Fitting a helical minibinder to a GyrI-like domain

This site posed the problem of covering greasy side chains set among polar and charged ones. A binder had to bury methionine, valine and aromatic surfaces while accommodating the glutamines, carboxylates and exposed backbone around them. The target was a GyrI-like domain-containing protein from Actinomycetes, and the binder was a 71-residue helical miniprotein. All structures and binding outcomes here were computed, not measured.

Target sequence: MSEIEITEKPLPAVRLAALTETVATQPEVAGVVGPLFDRVADALAPAGASLATPIAEYDMDENGVRITAGFVYDGPALDGIDIVELPAAASAVTGLHLGEMATIDRSWQALYDAITVRGAHAEGPCREVYVRAESEDQLDWITELQQPVVS

Starting binder sequence: DRELYEELVELYEELAEIFKELKKALREVVRESDDEESKEKRRMYKHMMIMLFIKMDKIWDLIQELWEEMQ

Folding the sequences together gives this model.
């Protein structure tokens, strides 16, 4: 049984330099997210800015899975990418996923189980904040999972 | 084992079909009014889609692991 520390906290609004893509179903998500981050990073490189925190936002809707991938960014608008505002949330259930992304489904399952146990309901898109994502083997990765909730 | 691999692929495809049906159900609810009953149905269908997506992701990883072991 995977053990992640689940906490409930507010989320601040976040400004991203990002791109958005919608895909129909699960297998397409894995092939899309990385290239989206790469495209944004390429657009930011000429501006000379170091890349800040990477964030992916996922929303389920009637068209499938909407994916927004980008980096925290406080600079001016740039050609070829969007400025996206992720709204503040009064409350979100969060947890840290340590290690490989291949097991992240276990952490999401635990997080949504915790939402249910607390008597809360998921409201709006979830977020993955890549706190540390440096090694290729992903063993030192730290990803914060965030799901805004309402009671 | 090739038989387990093929069973998991079949299960995955069945779940993908259910996911498509949930999308259609959500689309119909979105076309309805914006009252509290409609909002609750949207939350319900989105929750079902999220839970199904998590299970599909797990099964996909198992499929890939079995494929790699069979090489």
């Amino acid at each position: 049984m995977s053990e992640i520390e689940i906490t409930e906290k507010p989320l601040p609004a976040v400004r991203l330099a990002a791109l958005t893509e919608t895909v129909a179903t699960q297998p397409e998500v894995a092939g899309v997210v990385g290239p989206l981050f790469d495209r944004v990073a390429d657009a930011l490189a000429p501006a000379g800015a170091s890349l800040a925190t990477p964030i992916a936002e996922y929303d389920m809707d009637e068209n499938g899975v909407r994916i927004t991938a980008g980096f925290v960014y406080d600079g001016p608008a740039l050609d070829g990418i969007d400025i996206v505002e992720l709204p503040a949330a009064a409350s979100a259930v969060t947890g840290l996923h340590l290690g490989e992304m291949a097991t992240i489904d276990r952490s999401w399952q635990a997080l949504y189980d915790a939402i249910t146990v607390r008597g809360a309901h998921a409201e709006g898109p979830c977020r993955e904040v890549y706190v540390r994502a440096e090694s290729e083997d992903q063993l030192d990765w730290i990803t914060e999972l965030q799901q805004p909730v309402v009671s | 084992d090739r038989e387990l691999y093929e069973e998991l692929v079949e299960l995955y495809e069945e779940l993908a079909e259910i996911f498509k049906e949930l999308k259609k159900a959500l689309r119909e609810v979105v076309r309805e009014s914006d009252d509290e009953e409609s909002k609750e149905k949207r939350r319900m269908y989105k929750h079902m889609m999220i839970m199904l997506f998590i299970k599909m992701d797990k099964i996909w990883d198992l499929i890939q692991e079995l494929w790699e072991e069979m090489q």

The binder's first helix lay along the target's Ala24 to Pro27 stretch and its Met60 to Glu62 segment. The second helix set Ile50, Phe53 and Ile54 against a patch including target Val29, Met60, Val65, Trp108 and Tyr112. Each variant carried several binder substitutions and was compared with the reference, the best design up to that point, initially the starting sequence.

The combination of R27L, F53Y and D61G appeared severely detrimental to predicted binding. No reliable pose emerged, leaving only the old contacts to reason from. Binder Arg27 had hydrogen-bonded to the backbone of target Glu62, which a leucine side chain cannot do. Tyrosine also added a hydroxyl where Phe53 had met target Val29, Met60 and Val65, possibly burying it without a partner.

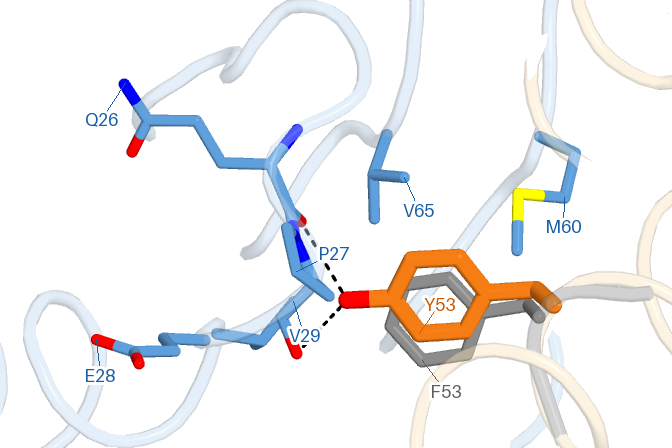
F53Y with target Gln26, Val29, Met60 and Val65, showing the old side chain in gray, the new one in orange and target residues in blue. The close-ups each come from a single predicted structure, whose polar contacts are dashed; the text goes by what most predictions agree on, which may be fewer bonds.

The way I saw it, F19V with L26M and M56L was a large loss for predicted binding. Binder Phe19 had rested on target Met60, Leu26 on target Asp61 and Glu62, and Met56 on target Gln26. All three stayed hydrophobic, so shape may have mattered, particularly valine's shorter reach, but the variant could not be placed with confidence.

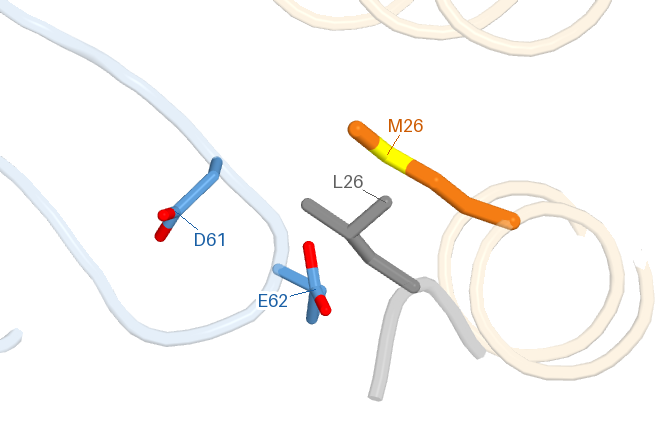
L26M with target Asp61 and Glu62.

For modelled binding, M49P with K58E was very harmful. Binder Met49 had leaned on target Met60, and a mid-helix proline removes a backbone hydrogen bond. Binder Lys58 had only grazed target Asp105, which a glutamate might repel. Without a dependable pose, both remained conjectures.

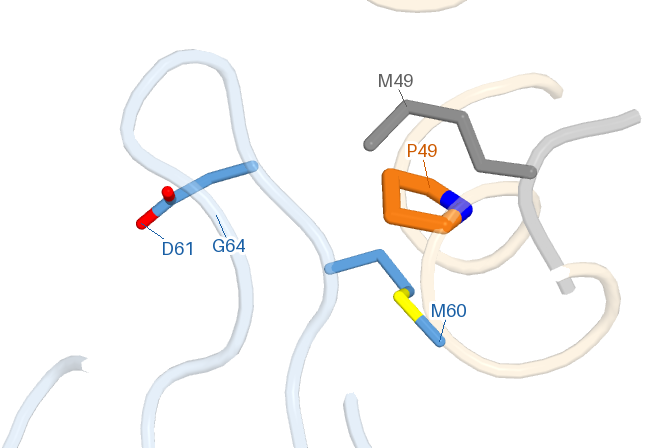
M49P with target Met60, Asp61 and Gly64, the variant laid onto the earlier design's pose.

Predicted binding, given Y12F, M51K and F53W, dropped, and the pose was uncertain. Phenylalanine lacked the hydroxyl of binder Tyr12, which had hydrogen-bonded to target Gln26. Lysine brought a charge where binder Met51 had covered target Tyr112, and tryptophan enlarged the ring facing target Met60. Their effects could not be separated.

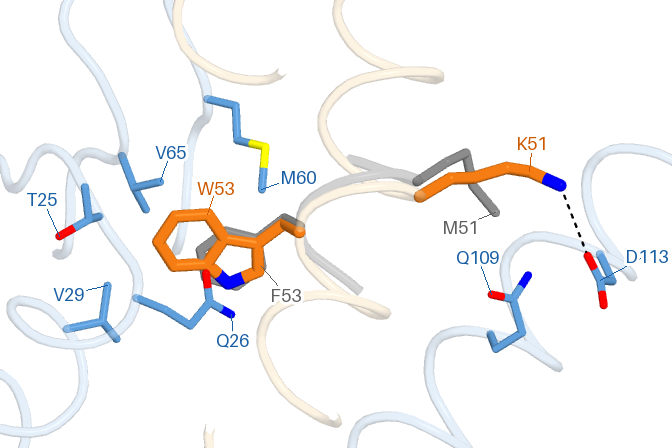
F53W and M51K with target Gln26, Val29, Met60, Val65, Gln109 and Asp113.

So here was the deal with the Y12F, M56E and K58E variant: it was predicted to bind much worse, with no settled pose. Besides losing the Tyr12 hydroxyl, it traded the Met56 contact with target Gln26 for a carboxylate. The new glutamates flanked binder Asp57, already close to target Asp105, so accumulated negative charge was a plausible cause.

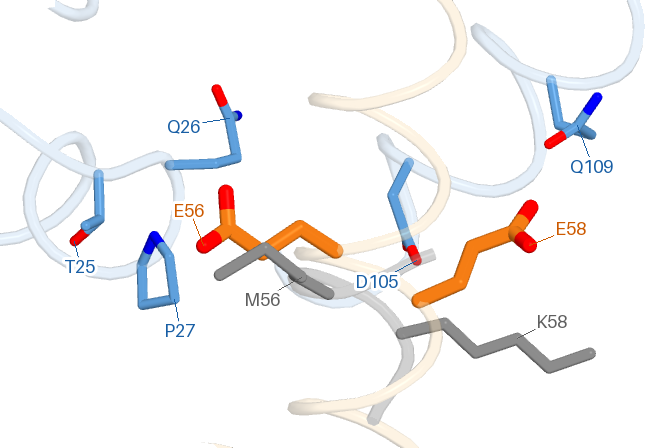
K58E and M56E with target Gln26, Asp105 and Gln109.

M56V with K58F appeared detrimental to computed binding. Valine is shorter and less helix-friendly than the methionine that had touched target Gln26, while phenylalanine removed a positive charge near target Asp105. No trustworthy pose was available to test either explanation.

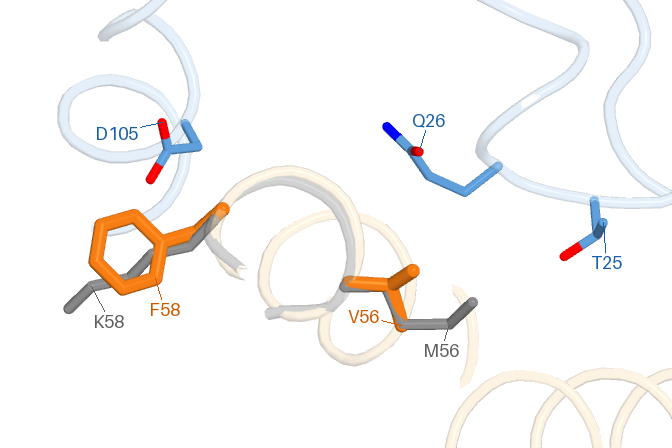
K58F and M56V with target Thr25, Gln26 and Asp105, the variant laid onto the earlier design's pose.

As I read the prediction, M49H with I50V and M56E was a heavy loss, again without a clear placement. Binder Met49 and Ile50 had both covered target Met60, with Ile50 also reaching target Tyr112. A more polar residue beside a smaller one probably weakened that cover, while position 56 again turned acidic beside target Gln26.

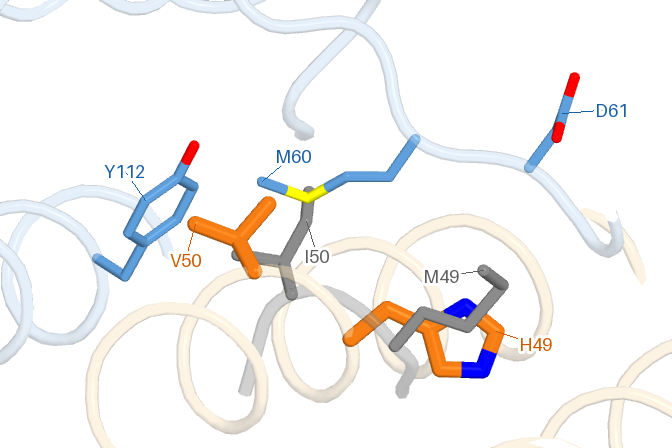
I50V and M49H with target Met60, Asp61 and Tyr112.

For predicted binding, R43K with M51I and D61F was essentially inconsequential. Binder Lys43 lost arginine's salt bridge to target Glu123 and merely brushed target His121 and Ala122. Binder Ile51 kept target Tyr112 and added Asp105 and Trp108, while Phe61 removed a like charge near target Asp105 without making a steady contact. Binder Phe53 and Asp57 also found new partners. Gains and losses may have cancelled, and the starting design remained the reference.

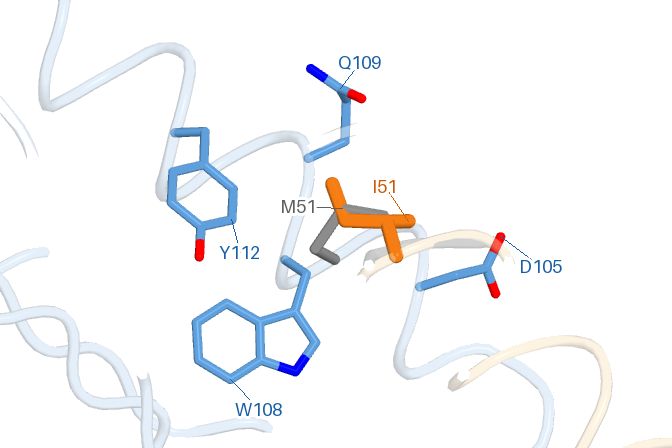
M51I with target Asp105, Trp108, Gln109 and Tyr112, the old binder laid onto the new pose.

Modelled binding, given K23A, L26S and K58E, fell. Alanine could not replace binder Lys23's hydrogen bond to the backbone of target Ala24, and serine offered little of Leu26's surface to target Asp61 and Glu62. That suggested a loosened first helix, although the pose was unresolved and Glu58 might have contributed.

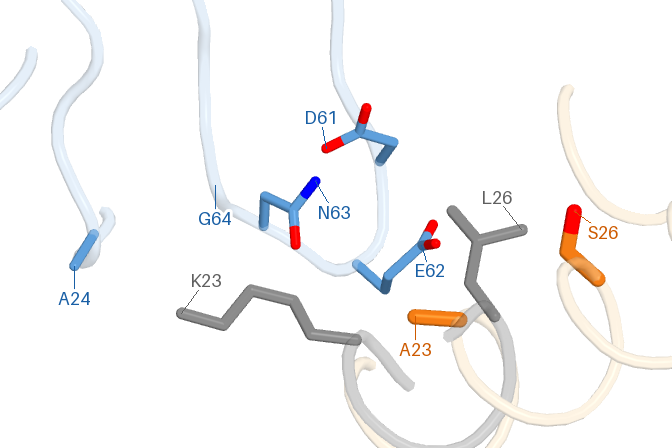
K23A and L26S with target Ala24, Asp61, Glu62 and Asn63.

Here was the story with I50M, F53W and D57A: the variant was predicted to bind far better, and it became the reference. Binder Met50 kept target Met60 and Tyr112 and reached further, to Trp108 and Cys126. Binder Trp53 retained phenylalanine's contacts, spread onto target Val23, Ala24 and Thr25, and made a hydrogen bond involving backbone with target Gln26. Ala57 gave up aspartate's hydrogen bond to that glutamine but removed a like charge beside target Asp105. Binder Lys23 shifted from target Ala24 to Glu62 and Asn63.

Fuller packing with less repulsion seemed the likely explanation, though no single substitution could take the credit. F53W had already appeared in a losing variant, so its company evidently mattered.

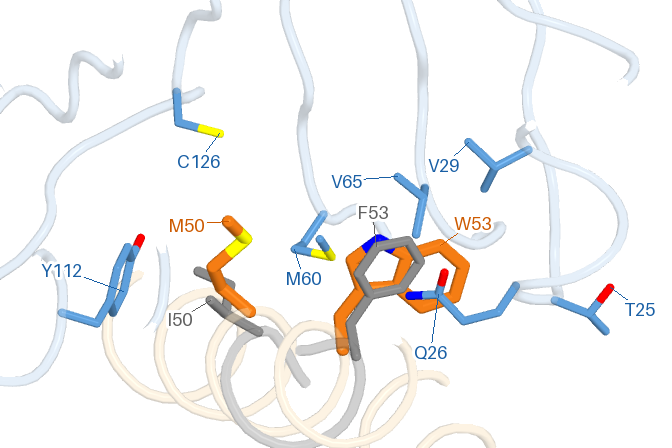
F53W and I50M with target Gln26, Val29, Met60, Val65, Tyr112 and Cys126.

M49I with M50V appeared strongly detrimental to predicted binding, and no convincing pose survived. Two flexible methionines over target Met60 became shorter, beta-branched residues. Valine seemed unlikely to reach target Trp108 and Cys126 as binder Met50 had.

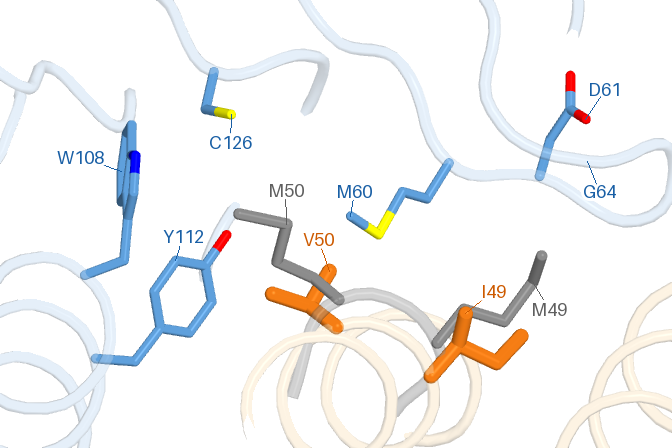
M50V and M49I with target Met60, Trp108, Tyr112 and Cys126.

To my eye, K23D with R27K and K58R was a major loss for computed binding. Aspartate put a negative charge where binder Lys23 had lain against target Glu62, and lysine may not have reproduced Arg27's hydrogen bond to that residue's backbone. Arg58 conserved the charge near target Asp105. I suspected the first two, but had no firm pose to check.

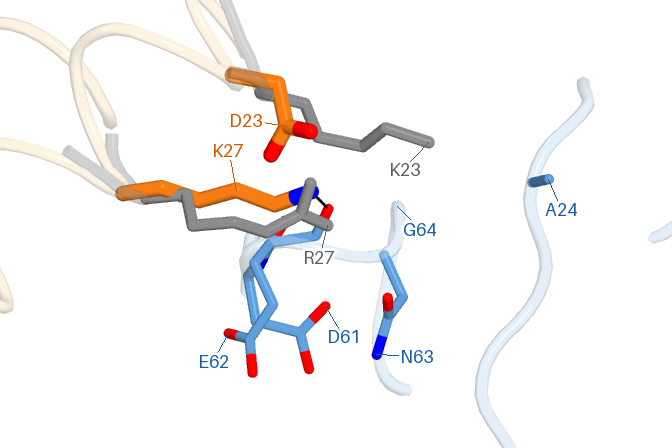
K23D and R27K with target Asp61, Glu62 and Asn63.

For modelled binding, A16L with H47E and K58R was beneficial, and this variant became the reference. Binder Leu16 reached target Thr25, where alanine had made no steady contact. Binder Glu47 exchanged histidine's contact with target Tyr112 for His121 and Ala122, hydrogen-bonding to the Ala122 backbone. Binder Arg43 bonded to that backbone too, giving up its salt bridge to target Glu123. These additions perhaps outweighed binder Arg58's proximity to the like-charged target Arg106.

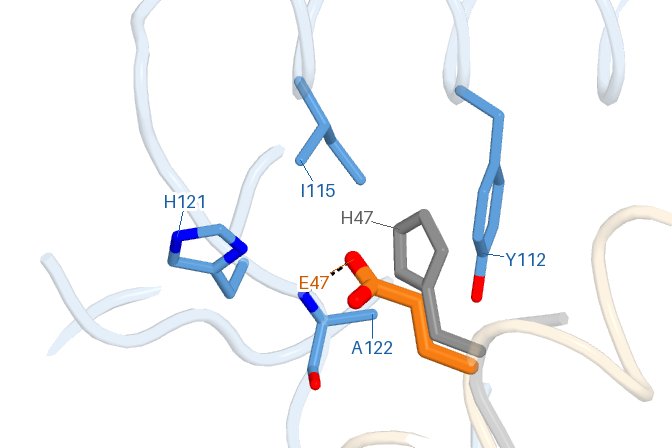
H47E with target Tyr112, Ile115, His121 and Ala122.

Predicted binding, given R43K, E47R and E65R, declined. Binder Lys43 and Asp61 formed salt bridges with target Glu123 and Arg106, respectively, but both hydrogen bonds to the target Ala122 backbone disappeared. Binder Arg65 brought another positive charge near target Arg106, and Met50 lost target Trp108. The new salt bridges apparently did not compensate.

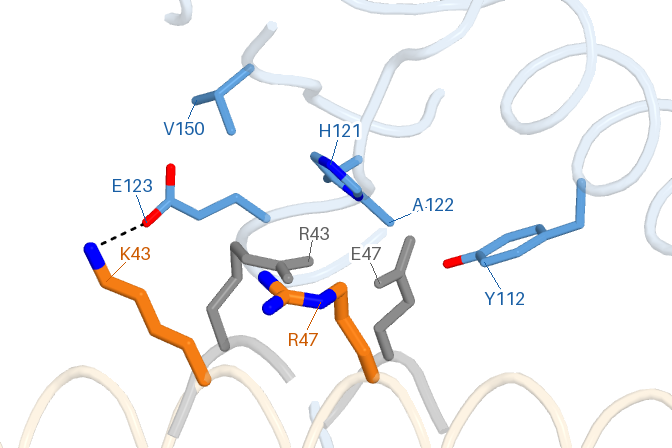
R43K and E47R with target His121, Ala122 and Glu123.

The deal with M50H, W53I and M56L was that the variant was predicted to bind far worse. Binder His50 hydrogen-bonded to target Tyr112 but lost Trp108. Binder Ile53 kept only target Gln26, Met60 and Val65, without tryptophan's hydrogen bond. Leu56 sat more firmly on target Gln26, yet binder Tyr12 lost that residue and Phe19 lost target Met60. Thinning the center seemed to have loosened the first helix too.

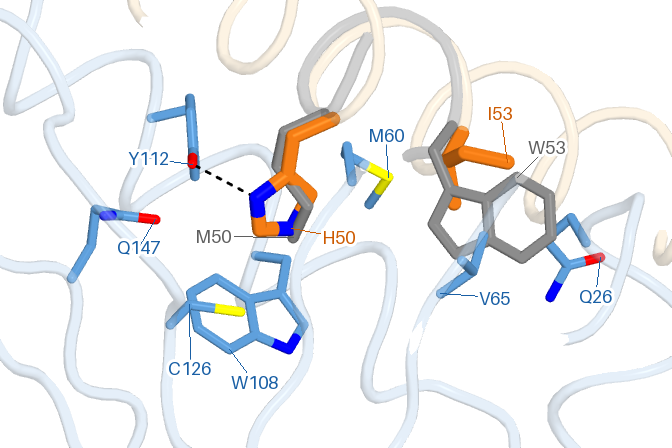
W53I and M50H with target Gln26, Met60, Val65, Trp108, Tyr112 and Cys126.

K24E with D61G appeared beneficial to predicted binding, and both were carried forward. Binder position 24 made no steady target contact before or after, and Trp53 slipped off target Ala24. Glycine removed a carboxylate near target Asp105, which may have eased repulsion. However, both glycine and phenylalanine had occupied binder position 61 in variants that did not improve, so the contacts explained this gain only partly.

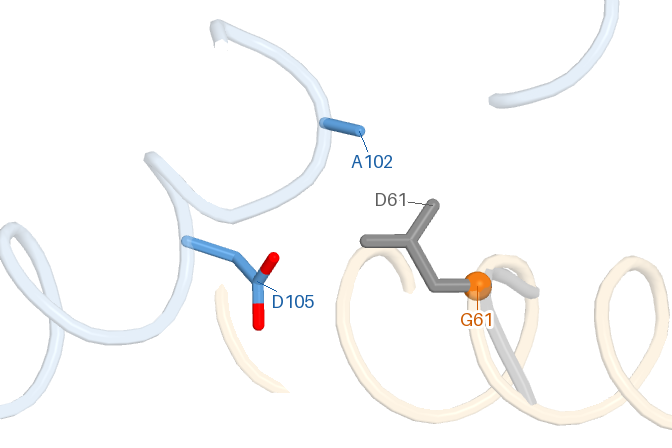
D61G with target Ala102 and Asp105.

That variant was the best overall, with a confidently modelled interface and far better predicted binding than the start. It carried A16L, K24E, H47E, I50M, F53W, D57A, K58R and D61G.

Final binder sequence: DRELYEELVELYEELLEIFKELKEALREVVRESDDEESKEKRRMYKEMMMMLWIKMARIWGLIQELWEEMQ

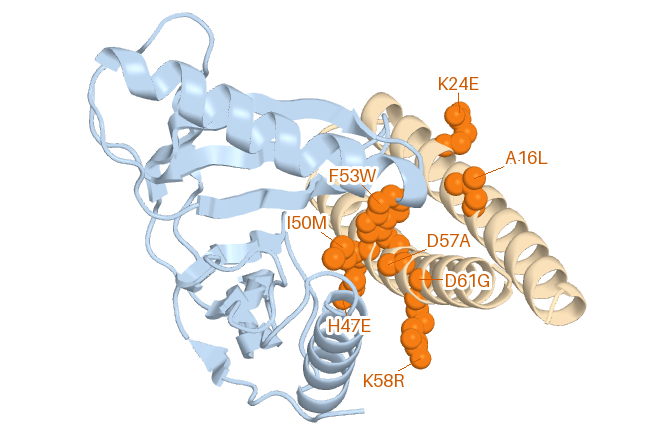
The final complex, with the target pale blue, the binder pale orange and side chains that differ from the start as orange spheres.

Bearing in mind that no substitution was tested alone, the predictions favored a bulky hydrophobic center. At binder position 53 that meant tryptophan, spanning target Val29, Met60 and Val65. At position 50 it meant a long methionine reaching target Trp108 and Cys126, supported by Phe19, Met49, Met51 and Ile54.

Around the rim, they favored binder Tyr12 and Leu16 at target Gln26 and Thr25, Lys23 and Arg27 at target Glu62, and Arg43 and Glu47 bonding to the target Ala122 backbone. In the final model, binder Lys46 also paired with target Asp59, and Lys55 with target Gln109. Small, uncharged residues at binder positions 57 and 61 suited the neighborhood of target Asp105. The changes to avoid, on these predictions, were smaller or more polar side chains in the center, proline within the second helix, and carboxylates facing target Glu62 or Asp105.